The binder covers a run of strands, their neighboring loops and a helical patch on a thiamine biosynthesis protein from Eustigmatophyceae. This surface offers backbone groups for hydrogen bonding, aromatic and aliphatic side chains, and a few charges.

Target sequence: MKKKIYTNSGTWILINGEVYITNYTINLDQLFEFFNINKSLLITEYNQVILKPLLCSKTFLGSFDRIEFVTIVGGG

Starting nanobody: QVQLQESGGGLVQAGGSLRVSCAASGRTLSLYVVAWFRQAPGKEREFLAAMDRDDETYYGDSVRGRFTISRDYAKNSVDLQLDGLRPEDTAVYYCAALHSRLITLNFKRWAYWGQGTQVTVSS

Predicted complex (target, then binder):
């Protein structure tokens, strides 16, 4: 990460290695909506812990949270 | 559908100041996160500053303390005050808008763009 954003407020989130910032309370389902992602087709890693899709609406994002979306790829 | 137009670019001496403005039509900017980016020759668009829908400000590290973003509701515009200009600030300055609760440095995520205004800083 070569650049940082400076602000007096806001929640800073890393999503697939990229920085996103918001002043709003957001859960993972709202994040899937932002990216237009079908959560059933992905593995979601929240702070290095794999989350089941059922938990995404209960998982709220805080500062310096790390989210990784990993595509489920069929065997070759 | 918002339409954006930048103005205020020009030639300025190093150490000088310039104010660029982003005027919107079609929609009020109060519904959008608005950002300024710039693009120097041969480089990708670089995030400079943003203002969210609640007027909170966000600045890129390279311009922290030198550039100031502000909003004018009466003119439906968002301005960037450029102070302490250096030759490396020479670029086309772009206004962008997004109907979102998230701010990102990734220029590819921003939906609406102006045509840009050239800022040239002489040594």
């Amino acid at each position: 990460m070569k650049k940082k954003i400076y602000t007096n407020s806001g929640t800073w989130i890393l999503i697939n290695g990229e920085v996103y910032i918001t002043n709003y309370t957001i859960n993972l389902d709202q994040l899937f909506e932002f990216f237009n992602i079908n959560k059933s087709l992905l593995i979601t890693e929240y702070n290095q812990v794999i989350l089941k899709p059922l938990l995404c609406s209960k998982t709220f994002l805080g500062s310096f949270d790390r989210i990784e979306f990993v595509t489920i790829v069929g065997g070759g | 559908q918002v339409q954006l137009q930048e103005s205020g670019g020009g030639l300025v001496q190093a150490g000088g100041s310039l104010r660029v403005s982003c005027a919107a039509s079609g929609r009020t900017l109060s519904l959008y996160v608005v950002a300024w980016f710039r693009q120097a020759p041969g480089k990708e668009r670089e995030f400079l500053a943003a203002m969210d829908r609640d007027d909170e400000t966000y600045y890129g590290d390279s311009v922290r303390g030198r550039f100031t973003i502000s909003r004018d509701y009466a003119k439906n515009s968002v301005d960037l005050q450029l102070d302490g200009l250096r030759p490396e600030d020479t670029a086309v300055y772009y206004c962008a808008a997004l109907h979102s609760r998230l701010i990102t440095l990734n220029f590819k995520r921003w939906a609406y763009w102006g045509q840009g205004t050239q800022v040239t800083v002489s040594s």

All structures and effects on binding are computed, not measured. Numbering runs sequentially along each chain, without an antibody scheme, and every swap is in the binder.

At the start, the binder's CDR2 lies along target I5 to T7 and reaches N23 and Y24. CDR3 follows the target strand from E18 to T22 and touches F34 and F35 on the helix. This nanobody is the first running best.

## Design 1: Two CDR2 side chains

What do D54V and Y58W do? They are predicted to weaken binding. Binder D54 hydrogen-bonds to target Y24, which a valine side chain cannot do, and Y58 rests against target I5, T7 and I21, where tryptophan may be too bulky. The variant cannot be placed reliably, so both explanations are inferences.

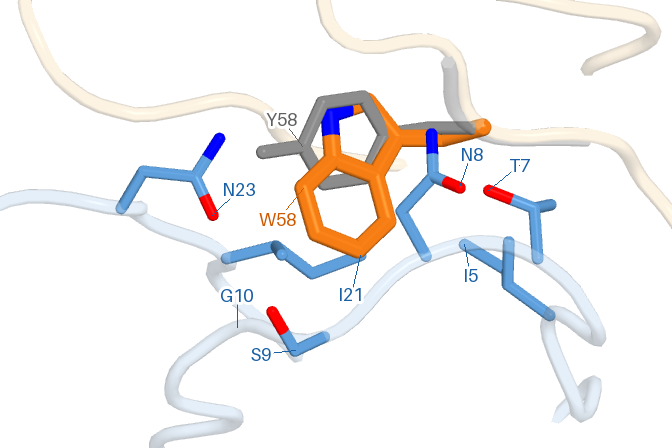
Y58W, with the old side chain gray, the new one orange, and target residues including I5, T7 and I21 blue. These views use one predicted model apiece and draw its polar contacts as dashes; some don't hold up in repeat predictions, and the text doesn't count them.

## Design 2: Polar replacements

How do D54N, T57S and L105H fare? Predicted affinity falls, and no dependable model of the complex emerges. Binder T57 bonds to target T7 through backbone, which serine could preserve. Likelier costs are the charge removed beside target Y24 and the polar ring replacing leucine against target I5.

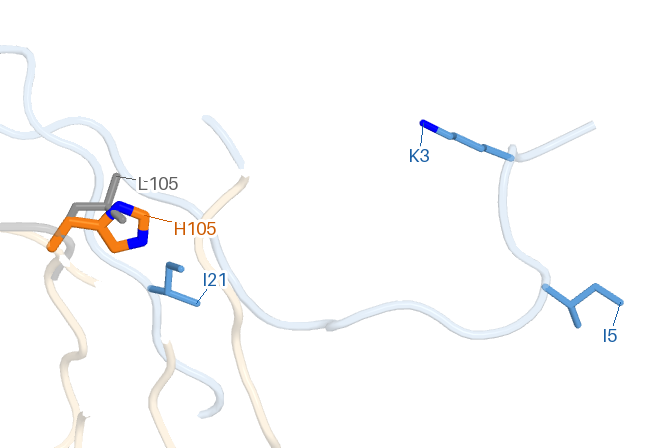
L105H beside target K3, I5 and I21.

## Design 3: Facing two tyrosines

What follows from R101Y and T104V? The calculation disfavors the pair. Binder R101 makes a backbone hydrogen bond to target T22 and leans on Y24, while binder T104 touches target Y20. The new arrangement is too uncertain to show which swap matters.

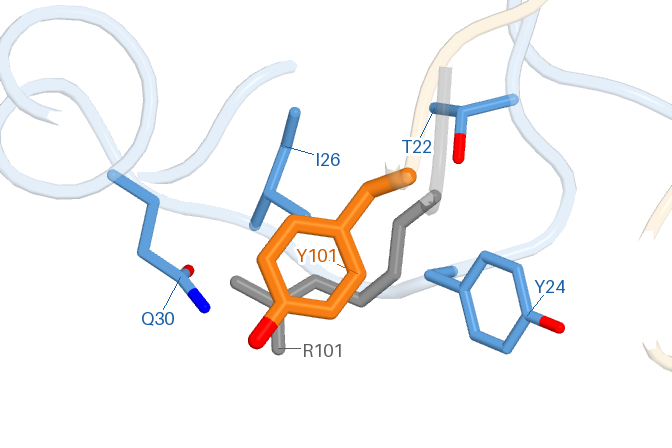
R101Y near target T22, Y24 and I26.

## Design 4: CDR1 and position 104

What if T104V comes with L29S and L31R? Predicted affinity is about unchanged, and the start remains the running best. Neither CDR1 position has a steady target contact, and valine meets target Y20 as threonine does, suggesting that the hydroxyl is dispensable. Elsewhere, gains such as a backbone bond from binder L105 to target V19 accompany losses such as the one from binder T57 to target T7.

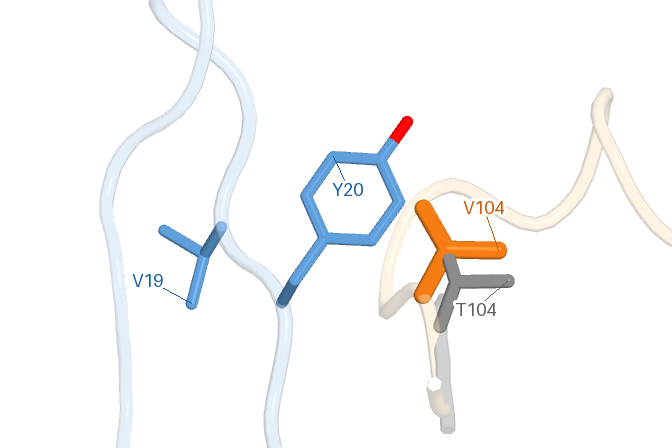
T104V beside target V19 and Y20.

## Design 5: CDR1 and early CDR3

How does the interface respond to Y32W, S100T and R101P? The modelled interface improves, and all three swaps enter the running best. Binder P101 keeps arginine's backbone bond to target T22 and its contact with Y24, and also reaches F34. Binder T100 stays against that same phenylalanine, while W32 has no steady partner. Proline may stiffen the loop against the aromatic patch, though its contribution is not isolated.

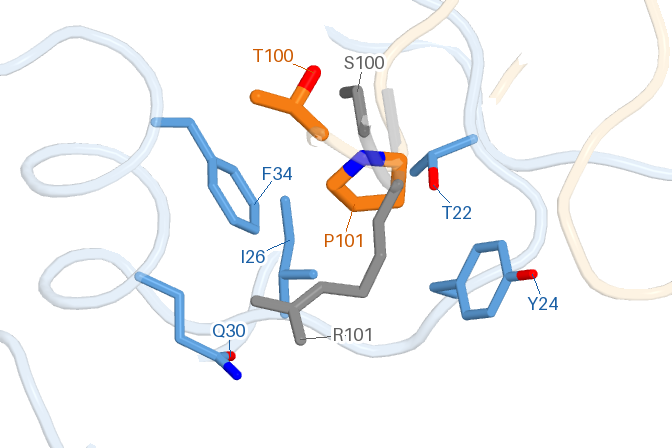
R101P and S100T near target T22, Y24 and F34.

## Design 6: Charges in CDR2

What comes of R53Q, T57D and Y58K? Predicted affinity falls sharply, leaving the binder's position unclear. In the running best, R53 and T57 make backbone bonds to target Y24 and T7, and Y58 covers target I5, T7 and I21. Replacing that ring with a charged chain plausibly suits the largely nonpolar patch poorly.

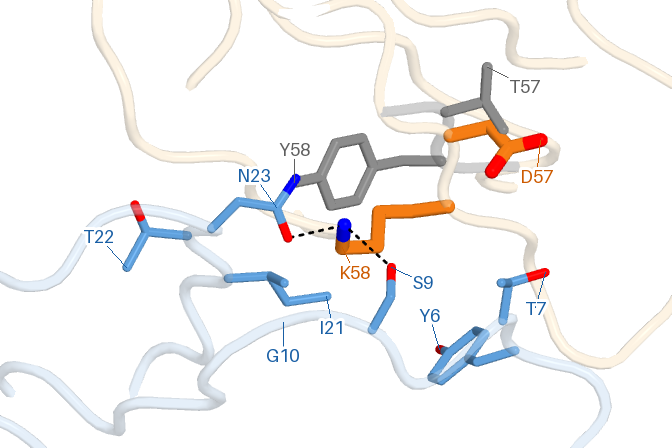
Y58K and T57D near target Y6, T7, I21 and N23.

## Design 7: More nonpolar surface

Where do R53W, T100L and T104V lead? The modelled interface deteriorates greatly. Binder W53 lies against target Y24 but loses arginine's backbone bond to it. Binder L100 and now L98 touch target F34, while P101 no longer does. V104 still meets target Y20 and seems tolerated in design 4, so suspicion falls on the other two swaps.

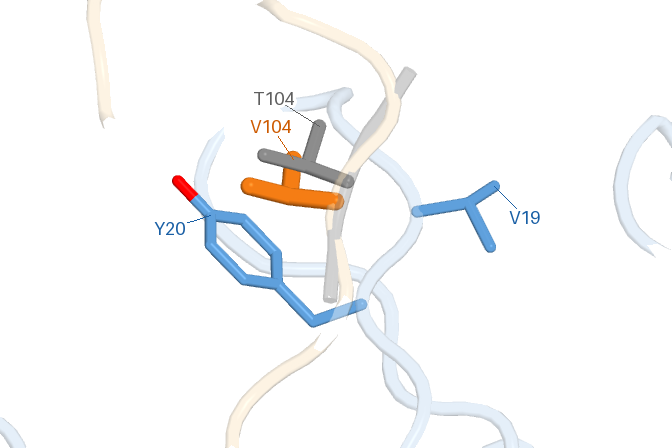
T104V with target V19 and Y20.

## Design 8: Moving tyrosines

What is the effect of Y58T, L102Y and L105Y? They are strongly disfavored by the calculation, which finds no convincing placement. Binder L102 sits against target T22, F34 and F35, and L105 against target K4 and I5. Tyrosines may crowd both sites, while threonine at 58 probably leaves part of the target's strands uncovered.

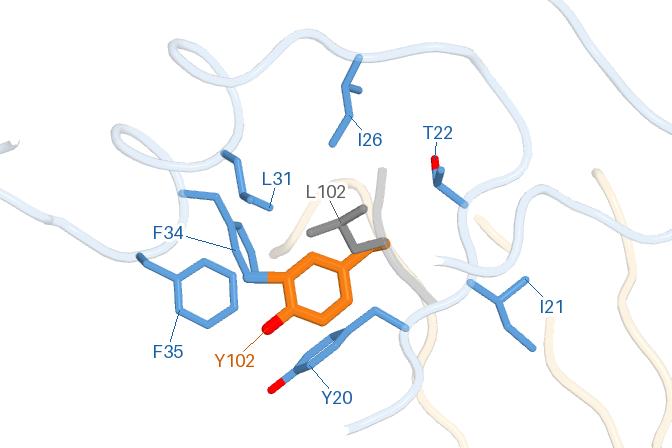
L102Y among target Y20, T22, F34 and F35.

## Design 9: A base and an acid

How do E56K and N106D turn out? They are predicted to diminish binding greatly. Binder K56 gains hydrogen bonds to target T7 and S9, where glutamate only grazes the surface. However, D106 loses asparagine's bond to target E18, plausibly because the two acids repel. Binder R109 also loses its bond to target Y20, and P101 its contact with target F34.

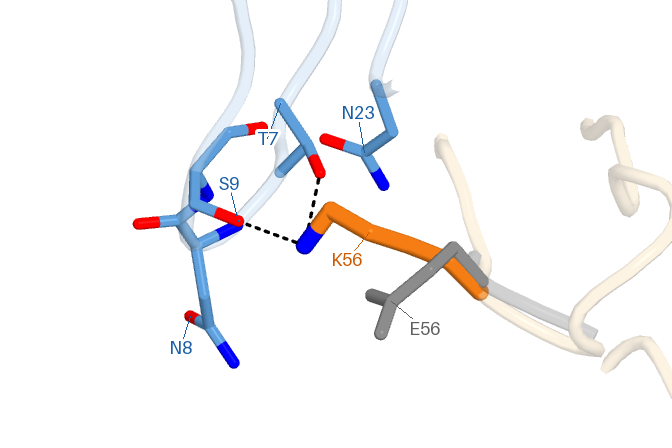
E56K beside target T7, S9 and N23.

## Design 10: Three hydrophobic swaps

What happens with V33I, R53L and L102F? Predicted affinity falls. Binder I33 makes no steady contact, and L53 retains the backbone bond to target Y24. F102 touches more of the target than leucine does, adding I13, Y20, I26, L31 and L61. These contacts do not explain the decline, a reminder that more contact need not mean a better fit.

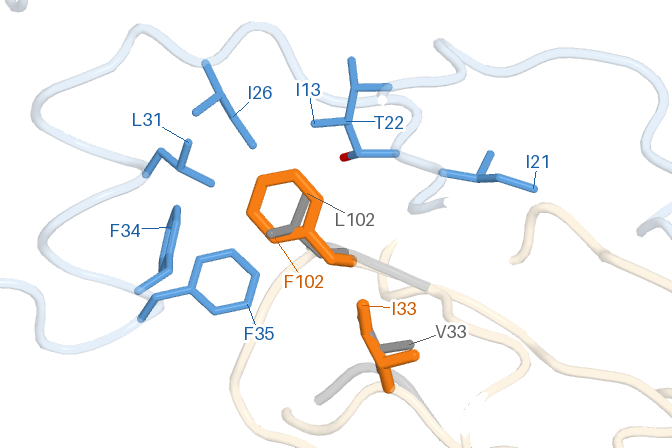
L102F and V33I, with target residues including I13, I26, F34 and F35.

## Design 11: Across CDR2 and CDR3

What do E56Y, L98S and L105N bring? They are predicted to strengthen binding and join the running best. Binder Y56 settles against target N23, which glutamate only brushes. N105 keeps the contact with target I5 but not K4, position 98 still has no steady partner, and L102 gains target Y20. The added packing may help, but no single swap can be credited.

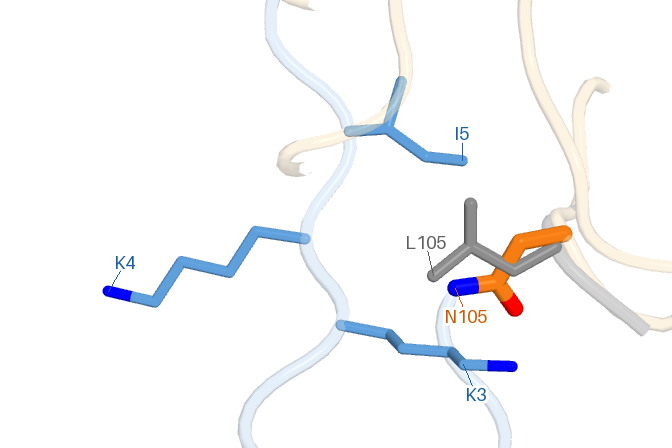
L105N beside target K3, K4 and I5.

## Design 12: Positions 56 and 104

How are Y56M and T104D received? The calculation disfavors them heavily and leaves the bound geometry unresolved. The swaps remove the ring lying on target N23 and put a charge where threonine meets target Y20. Shielding aspartate from water there could be costly.

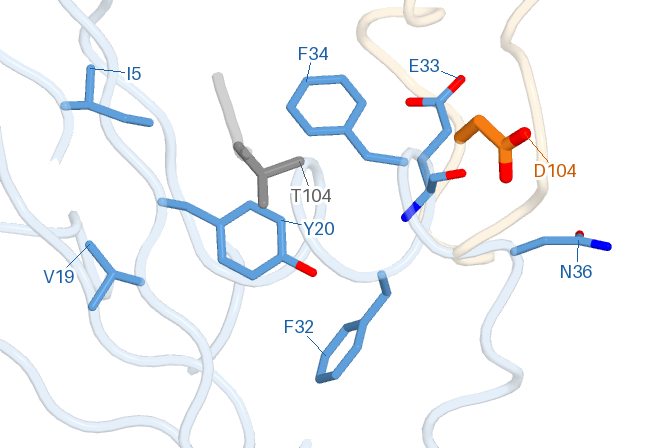
T104D, overlaid on the earlier design's pose, with target residues including V19 and Y20.

## Design 13: Three charged side chains

What about Y59R, T100D and I103E? Predicted affinity falls steeply, with no trustworthy structure to inspect. In the running best, Y59 and I103 pair backbones with target Y6 and I21. I103 also presses against that isoleucine, and T100 against target F34. Acids are probably poor partners for these two nonpolar target residues.

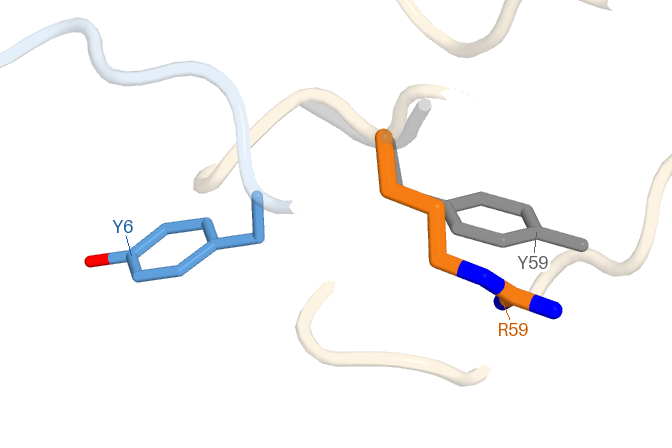
Y59R near target Y6, with the variant laid onto the earlier design's pose.

## Design 14: Changing sizes

What results from D54S, I103V and T104Y? The set is predicted to weaken binding markedly, and its contacts cannot be assigned. Serine may not reproduce binder D54's hydrogen bonding to target Y24, valine offers target I21 less surface, and tyrosine may be too large beside target Y20.

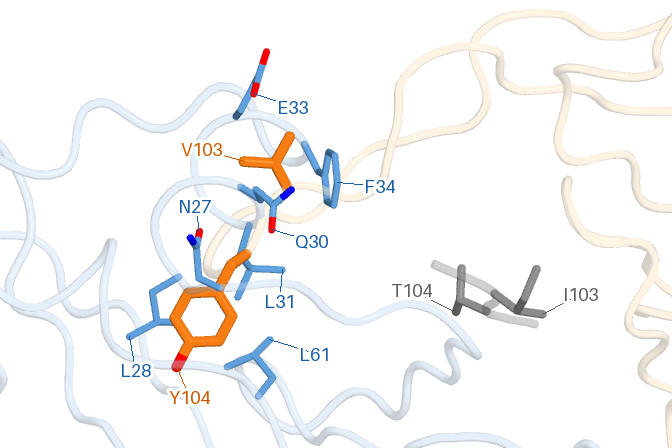
I103V and T104Y, superimposed on the earlier design's pose, with target residues including Q30, L31 and F34.

## Design 15: Branched side chains

Do Y56I and I103L change the prediction? Yes, the modelled interface deteriorates. Binder I56 only skims target T7, S9 and N23, giving up tyrosine's packing. L103 keeps both the backbone bond and the contact with target I21, but neighboring L102 loses target Y20. Either loss could contribute.

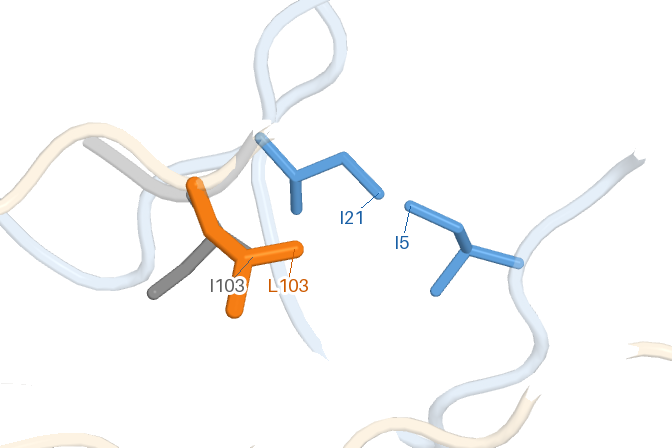
I103L beside target I5 and I21.

## Design 16: Positions 59, 102 and 104

Where do Y59V, L102M and T104Y leave the design? It is strongly disfavored by the calculation, and how it would sit is uncertain. Binder Y59 pairs backbones with target Y6, and L102 nestles among target Y20, T22, F34 and F35. T104Y recurs from design 14, again suggesting limited room by target Y20, though it is never tested alone.

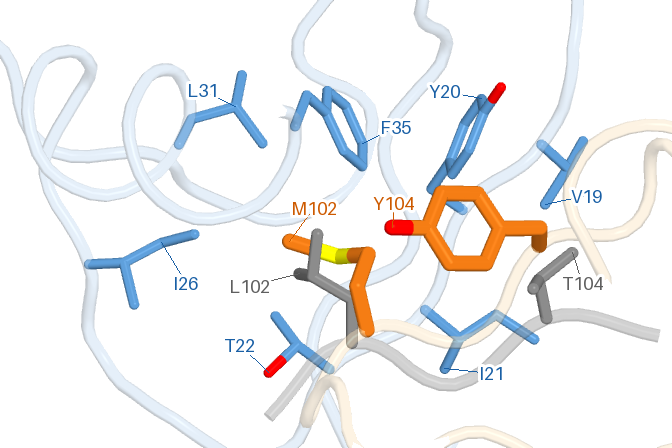
L102M and T104Y near target Y20, T22 and F35.

## Design 17: Flexible chains in CDR3

How do I103Q and N105M compare with the running best? They are predicted to diminish binding substantially, and yield no reliable complex. The old side chains touch target I21 and I5, respectively. As in design 13, a polar residue at binder position 103 may be a poor match for the target's isoleucine.

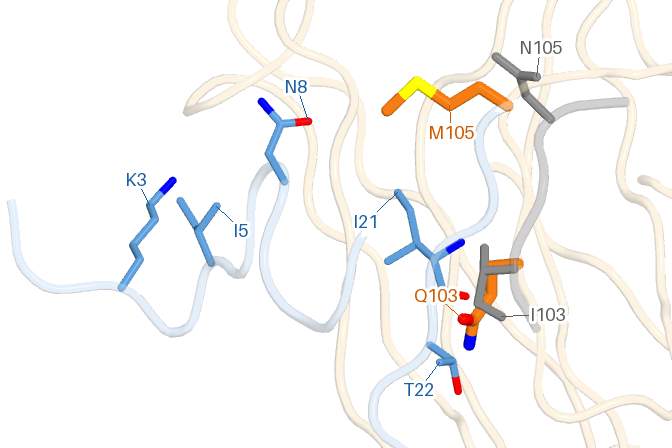
I103Q and N105M near target K3, I5 and I21.

## Design 18: CDR1 and CDR2

What do L31I and Y59H do? Predicted affinity rises, making this the running best. Binder H59 keeps the backbone pairing with target Y6, and I31, like leucine, has no steady contact. Elsewhere, binder W32 now lies against target Y24 and F34, while L102 leaves target F34 and I103 loses its packing with target I21. The benefit may therefore be indirect, since the swapped residues' own contacts do not explain it.

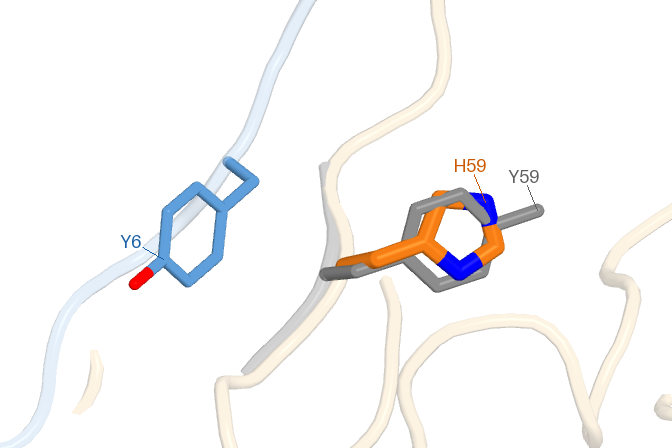
Y59H beside target Y6.

## What this target wants

Design 18 is the overall best, carrying L31I, Y32W, E56Y, Y59H, L98S, S100T, R101P and L105N. Its predicted affinity is far above that of the start, and its modelled interface is moderately confident.

Final sequence: QVQLQESGGGLVQAGGSLRVSCAASGRTLSIWVVAWFRQAPGKEREFLAAMDRDDYTYHGDSVRGRFTISRDYAKNSVDLQLDGLRPEDTAVYYCAASHTPLITNNFKRWAYWGQGTQVTVSS

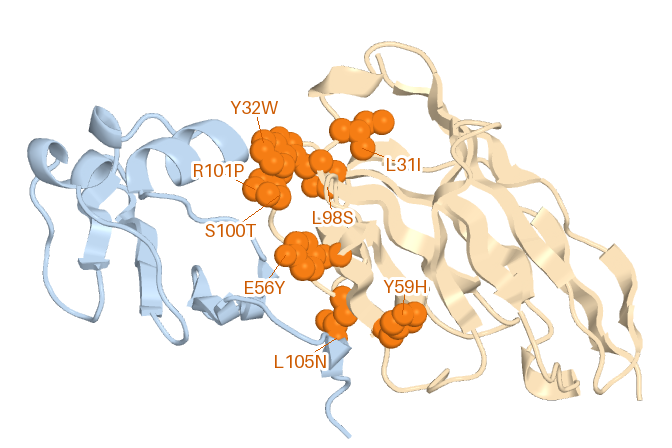
The whole final complex, with the target pale blue, the binder pale orange and the side chains that differ from the start as orange spheres.

The predictions favor a binder that follows the target's strands with backbone hydrogen bonds. Binder T57, H59 and D61 meet target T7, Y6 and K4, while binder P101 and I103 meet target T22 and I21.

Around these bonds, the favored design covers target Y24 and F34 with W32 and P101, helped by a compact T100. It sets leucine at 102 against target Y20, T22, I26 and F35, keeps isoleucine at 103, and has a small uncharged residue at 104. Tyrosines at 56 and 58 cover target N23 and the patch of I5, T7 and I21. Polar side chains have specific partners: binder D54 with target Y24, N105 with the backbone of target K3, E46 with that lysine's charge, and N106 and R109 with target E18.

The predictions disfavor designs with acids at binder positions 100, 103, 104 or 106, aromatic rings at 102 or 104, or replacements for D54, Y58 or I103. Every design that replaces binder R53 also fares worse. Because the swaps come in groups, these preferences for individual positions remain inferences.